The target is a beta-propeller fold lactonase family protein from Variovorax sp. 38R.

Target sequence: MSTVATNDYPRAVAVDPTGRFAYVANLVSRTVSTYAIDPVTGALSPLAVPTVATENAPHSVTVDPSGRFAYVANRGSNTLSAYAIDSHSGALSPLARPAVATGSSPVAIAPAR

Starting antibody Fv, with heavy (HC) and light (LC) chains each numbered sequentially: VH: EVQLVESGGGLVQPGGSLRLSCAASEFTISSYFMSWVRQAPGKGLEWVSVITDFGDILYADSVKGRFTISRDSSKNTLYLQMNSLRAEDTAVYYCARGNSYWDFDYWGQGTLVTVSS VL: DIQMTQPPSPLFASVGDRVTITCRASQSISKYLAWYQQKPGKAPKLLIYKASTLQSGVPSRFSGSGSETEFTLTISSLQPDDFATYYCQQSQSVPFTFGQGTKVEIK

Co-folded model of the target and the binder:
């Protein structure tokens, strides 16, 4: 009751700003586990799609202050994975990597590689 | 060329201890995932432990609480401290380099550990 | 634990043969599989990682395929240097497990 299963080798956890969702970076399985947080008990329940893929060795996870985005640092591939957070369900959806237009701005904020 | 040289193997009684060393050259061990993998005589391969380049450590269940992996960056050397040794720990112990794919791209030639009365 | 099963050893073959070695995982490992070659008295050598990516310095006669639970190492034309034991290894989850090995012997 006090613990919930996650994927292989949970390394880091983040909670969204509203306290409704939790996200766990799983170092070995290359996933983020996603949970709803019970507002009274604090208990974690897996979301309908309980995991989302990352790149190698996800080491940390952060939810932005607005609660709209999550970012995972993949120490093994030296990349960031970026996700949109569904405001109702808490589900993570991969963001498209920003295109770095060679004829305009080469700067990208989202991780590549 | 990348080289890994293990040492410290030998004959030890059950319940005893050994410390294995793996000296690396031509690369910096703290920049890679470093593992110990063992092979019992005439048997297959068994992963034992890994230390990642960012310092996280994982062990096989069969050795948890008895073995400790560590490294010394100033000596470019990986270690395996083996305590409470059992007969089933008898094997050639390989030092292996890897990366975030959790595979093993360079191996030493191994050092034999024999646990016997 | 994810169990990795390889066919019974030995596998007898002649120089020039096309040799196929299979490896089956007890559950999906996506493409996170490596192949190693080991000769008697020597350390294993990485041949293939991510199921199909050839390690640098490995001859192109070696190739890998498969995903999820079924994987294959192929040697397109066996050379004298290829008589050895071949291991598969999954890297999807801890513990990182190996198959029991498939020995390729001269016929």

All structures and binding effects here were computed, not measured.

The first design changed HC Ser100 to Met in CDR-H3, where the serine had hydrogen bonded to target Asn56 and the backbone of Gly76. It was predicted to bind worse. No reliable pose emerged, so losing those bonds with nothing to compensate is only a possible explanation.

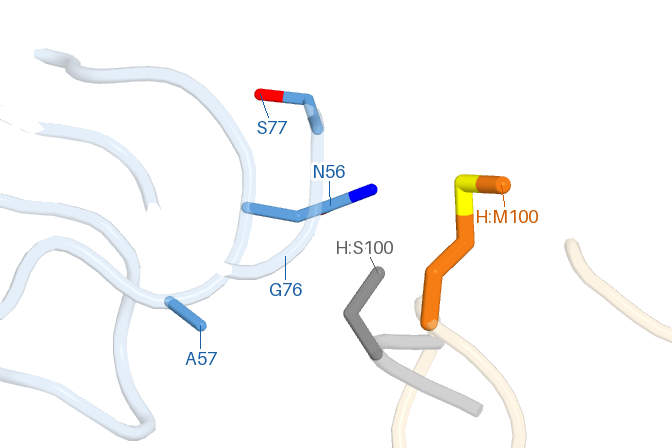
HC Ser100 to Met near target Asn56 and Gly76, with the old side chain gray, the new one orange and target residues blue. Only one of the repeated predictions is pictured each time, with dashes for its possible hydrogen bonds; the text counts only contacts that most of the models share.

Next came HC Phe54 to Trp and LC Val94 to Ala. The CDR-H2 phenylalanine lay against target Leu27, Ala57, His59 and Arg75, while the CDR-L3 valine touched target Asp8 and Val28. The pair was predicted to bind better and became the current lead. The tryptophan kept the same neighbors, and the alanine retained only a backbone hydrogen bond to target Asp8. A broader ring may have covered its patch more fully, though neither substitution was tested alone.

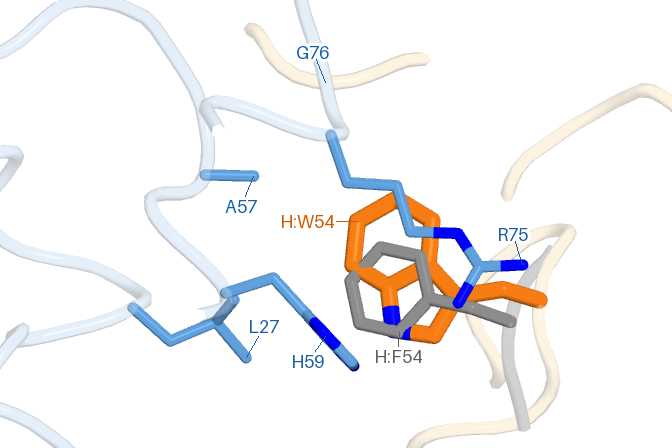
HC Phe54 to Trp among target Leu27, Ala57, His59 and Arg75.

HC Trp54 to Leu then replaced that ring, together with HC Leu58 to Phe at a contact with target Tyr9. Predicted binding was far worse. The complex could not be modelled with confidence, and either substitution might have been responsible.

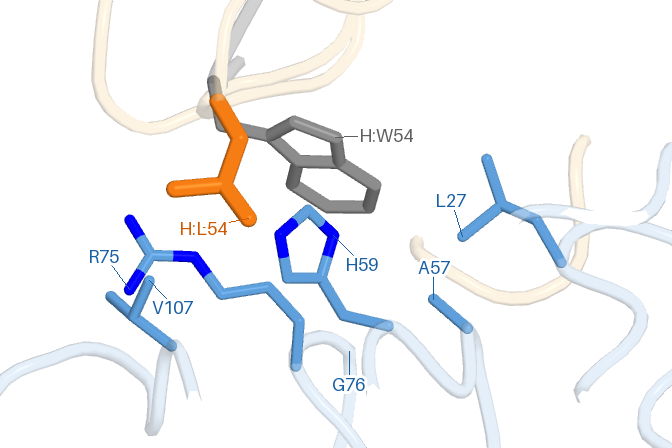
HC Trp54 to Leu near target Leu27, His59 and Arg75.

In CDR-H3, HC Asn99 to Trp enlarged a residue that only grazed target Arg113. This design was predicted to bind worse. The tryptophan rested against target Ala112 and Arg113 and made a backbone hydrogen bond to the latter, gains that did not explain the result.

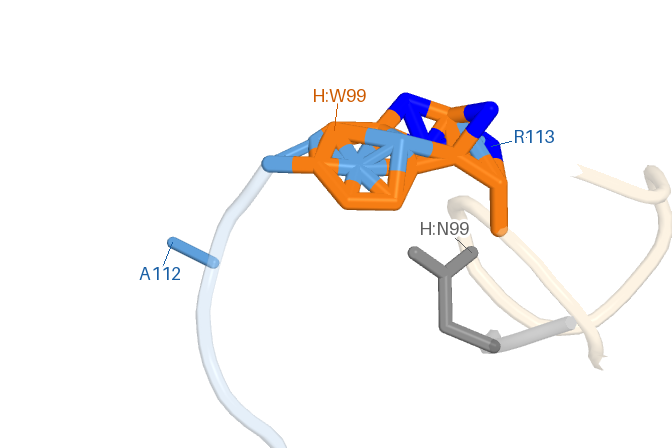
HC Asn99 to Trp by target Ala112 and Arg113, with the old binder laid onto the new pose.

HC Trp54 to Leu was then tried alone, removing the ring from target Leu27, Ala57, His59 and Arg75. The prediction was for worse binding. Leucine reached only target His59, and new contacts elsewhere, including a salt bridge from HC Asp53 to target Arg75, did not compensate. The patch seemed to need breadth as well as hydrophobicity. The steeper drop in the earlier pairing suggested that HC Phe58 had added harm there.

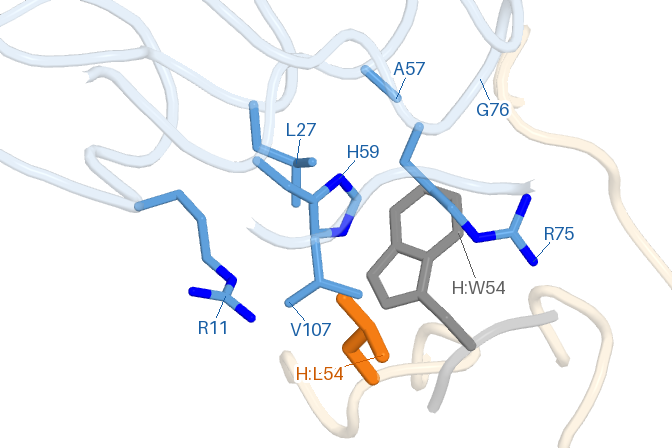
HC Trp54 to Leu with target Leu27, Ala57, His59 and Arg75.

HC Ser100 to Gly removed the side chain that met target Asn56 and Gly76. It was predicted to bind far worse and gave no dependable structure. Glycine offers neither a hydroxyl nor side-chain packing, and it may also have loosened the loop.

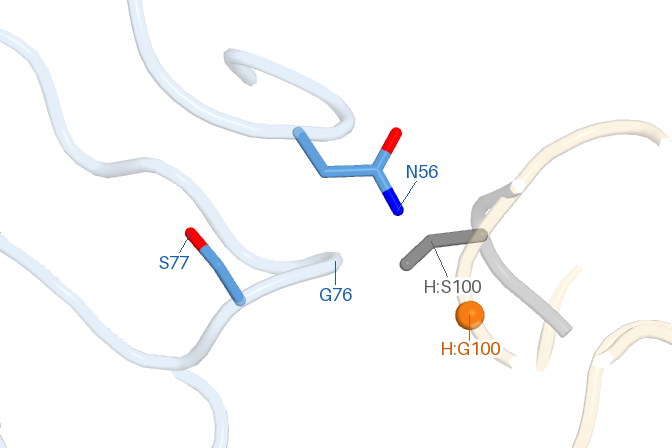
HC Ser100 to Gly beside target Asn56, Gly76 and Ser77.

One position along, HC Tyr101 to Glu replaced a ring that only brushed target Arg30, Asn56 and Arg113. Predicted to bind better, this design became the current lead. The glutamate formed a salt bridge and a backbone hydrogen bond with target Arg30, plus a hydrogen bond to target Asn56. A carboxylate probably suited this positive, polar spot better than a loosely placed aromatic ring.

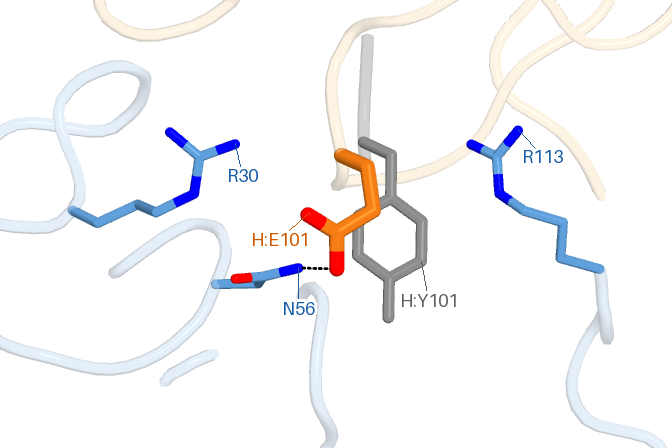
HC Tyr101 to Glu with target Arg30, Asn56 and Arg113.

The next design combined HC Leu58 to Val, HC Ser100 to Tyr, LC Ser91 to Thr and LC Ala94 to Leu. On the target, the leucine had touched Tyr9, the HC serine Asn56 and Gly76, and the LC serine Arg30, while the alanine skimmed Asn7 and Val28. The combination was predicted to bind far worse. HC Val58 and LC Thr91 kept their partners and LC Leu94 gained contacts, but HC Tyr100 left target Asn56 for a patch including Arg75 and Pro111. Its rigid bulk may have shifted the interface, since CDR-H2 lost packing against target Ala57 and Arg11.

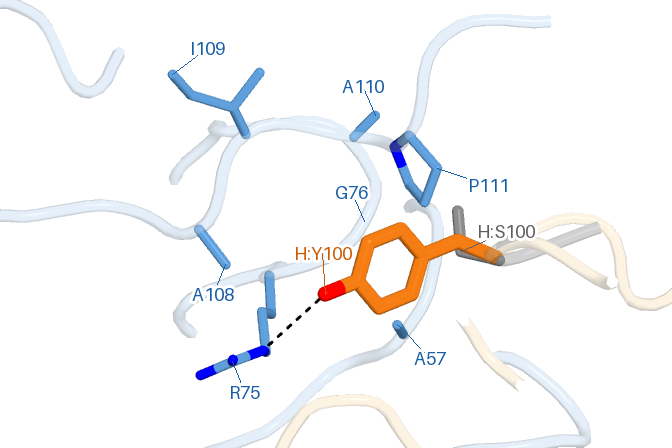
HC Ser100 to Tyr near target Ala57, Arg75, Gly76 and Pro111.

HC Tyr32 to Ala, HC Asp56 to Gln, HC Ser100 to Gln and HC Asp103 to Ser followed. The tyrosine scarcely reached target Pro111 and Ala112, the serine bonded to target Asn56 and Gly76, and the aspartates formed salt bridges with target Arg11 and Arg113, respectively. Modelled binding was far worse, with no trustworthy pose. Neutralizing two acids that faced arginines was a plausible cause, though not an isolated one.

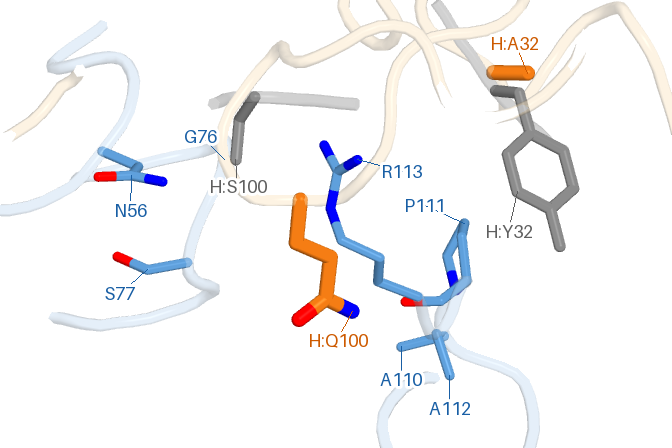
HC Ser100 to Gln and HC Tyr32 to Ala near target Asn56, Gly76 and Pro111, laid onto the earlier design's pose.

Another design joined HC Tyr32 to Arg with LC Tyr32 to Phe, LC Tyr49 to Phe and LC Ser91 to Lys. The HC tyrosine sat at the edge of target Pro111 and Ala112, LC Tyr32 and LC Ser91 contacted target Arg30, and framework residue LC Tyr49 leaned on target Arg113. It was predicted to bind far worse. Its placement was uncertain, but the target's arginines may have repelled the added positive charges.

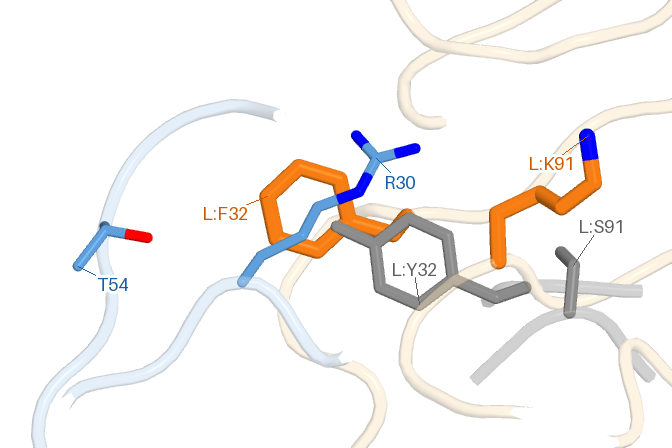
LC Ser91 to Lys and LC Tyr32 to Phe beside target Arg30 and Thr54.

HC Asp56 to Glu lengthened the acid paired with target Arg11. With it came LC Ser30 to Lys and LC Lys31 to Ile, at positions without stable contacts, and LC Ala94 to Met, where alanine lightly touched target Asn7 and Val28. This set was predicted to bind better, and all of it passed into the current lead. HC Glu56 kept the salt bridge while reaching target Tyr9 and Leu27. LC Met94 packed against target Asn7 and Tyr9 and bonded backbone to backbone with the former. Longer reach at these two sites was the likelier benefit, as the other substitutions made little or no contact.

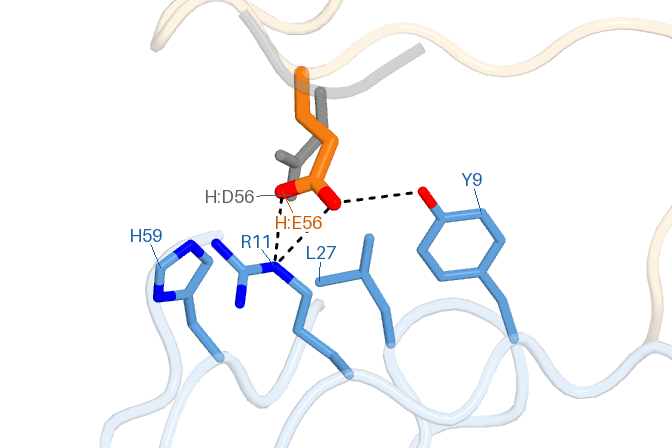
HC Asp56 to Glu with target Tyr9, Arg11 and Leu27.

Then came HC Phe33 to Trp, HC Ser100 to Met, HC Asp103 to Asn and HC Asp105 to Glu. Of these residues, only the serine had steady partners in the current lead, target Asn56 and Gly76. The design was predicted to bind better and took over as the current lead. HC Trp33 brought CDR-H1 onto target Ala57 and Gly76, while HC Met100 lay against target Asn56 and Ser77, with a backbone hydrogen bond to the asparagine. HC Trp54 traded target Leu27 for Gly76. Methionine alone had hurt the starting design, so its effect apparently depended on its surroundings, perhaps including the new tryptophan.

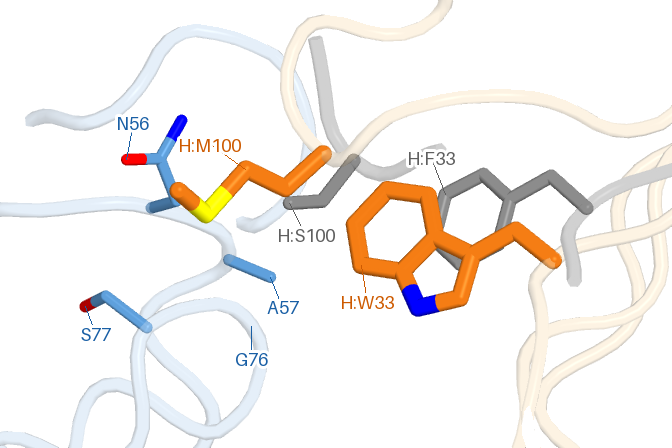
HC Ser100 to Met and HC Phe33 to Trp by target Asn56, Ala57, Gly76 and Ser77.

HC Trp33 to Thr took that ring off target Ala57 and Gly76, while LC Met94 to Leu altered a contact with target Asn7, Tyr9 and Val28. Together they were predicted to bind worse. Leucine kept methionine's partners, but threonine made no lasting contact, and HC Met100 lost its bond to target Asn56. That pointed to the missing ring as the likelier cause.

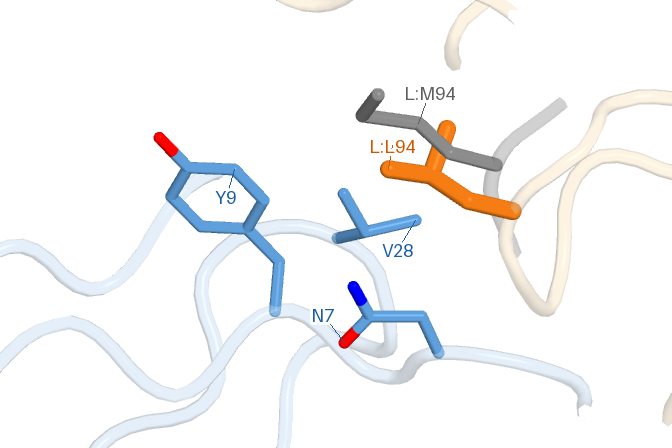
LC Met94 to Leu near target Asn7, Tyr9 and Val28.

The following design carried HC Trp54 to Leu, HC Leu58 to Phe, HC Met100 to Pro and HC Glu101 to Tyr. On the target, the old residues had engaged the His59 patch, Tyr9, Asn56 and Arg30, respectively. Binding was predicted to be far worse, and no convincing pose was found. Giving up both a broad ring and a salt bridge was probably costly, and proline may have distorted CDR-H3.

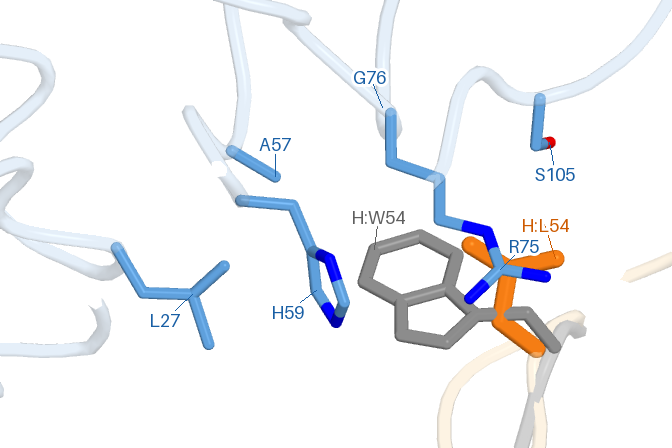
HC Trp54 to Leu near target Ala57, His59 and Arg75, laid onto the earlier design's pose.

HC Trp54 to Gln was paired with LC Gln92 to His. The tryptophan covered target Ala57, His59, Arg75 and Gly76, whereas the LC glutamine only skirted target Asp8 and Val28 through Arg30. This design was predicted to bind far worse. The histidine stayed just as peripheral, but HC Gln54 touched only target Arg75, suggesting that lost aromatic packing mattered most.

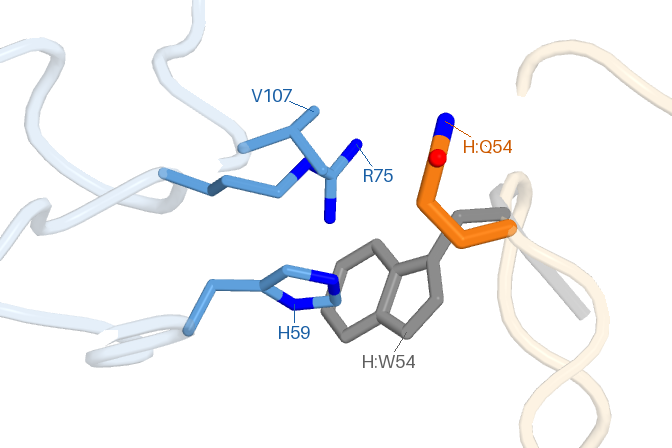
HC Trp54 to Gln by target His59 and Arg75, with the old binder laid onto the new pose.

HC Trp54 to Leu was also made alone in the current lead, at the same patch around target His59. Here it was predicted to bind far worse. Leucine held only target His59 and Arg75, HC Glu56 lost packing against target Arg11 and Leu27, and HC Glu101 lost its salt bridge to target Arg30. The tryptophan may therefore have helped position the wider interface.

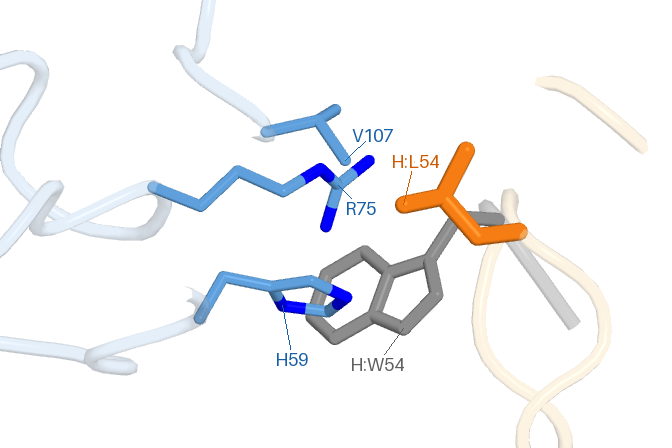
HC Trp54 to Leu by target His59, Arg75 and Val107, with the old binder laid onto the new pose.

The best design overall was the one that introduced HC Trp33. It also carried HC Trp54, Glu56, Met100, Glu101, Asn103 and Glu105, with LC Lys30, Ile31 and Met94. It was predicted to bind far better than the start, with a confidently modelled interface.

Final sequence: VH: EVQLVESGGGLVQPGGSLRLSCAASEFTISSYWMSWVRQAPGKGLEWVSVITDWGEILYADSVKGRFTISRDSSKNTLYLQMNSLRAEDTAVYYCARGNMEWNFEYWGQGTLVTVSS VL: DIQMTQPPSPLFASVGDRVTITCRASQSIKIYLAWYQQKPGKAPKLLIYKASTLQSGVPSRFSGSGSETEFTLTISSLQPDDFATYYCQQSQSMPFTFGQGTKVEIK

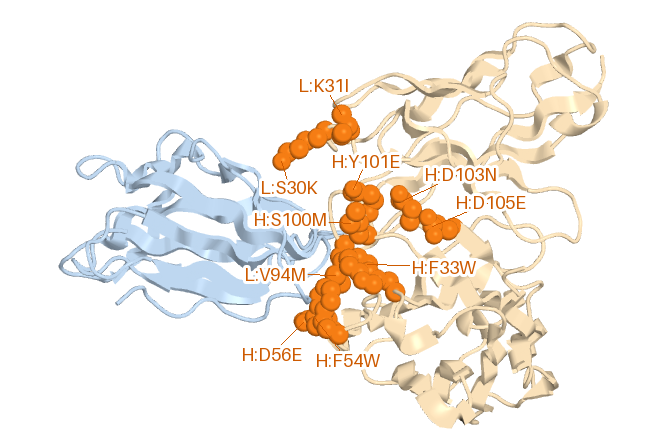
The final complex, with the target pale blue, the binder pale orange and side chains that differ from the start as orange spheres.

Against this target, the predictions favor broad aromatic side chains over the Ala57 and Gly76 region: tryptophan at HC position 54 and, less certainly, at HC position 33. They also favor acids facing the target's arginines, with HC Glu101 at Arg30 and HC Glu56 at Arg11. Hydrophobic HC Leu58, HC Trp102, LC Met94 and LC Phe96 cover target Tyr9, Leu27 and Val28. HC position 100 appears to need contact with target Asn56, through serine or, in suitable surroundings, methionine. The predictions disfavor shrinking HC Trp54, glycine at HC position 100, tryptophan at HC position 99 and, on evidence from combined substitutions only, removing salt-bridging acids or adding positive charge beside the target's arginines.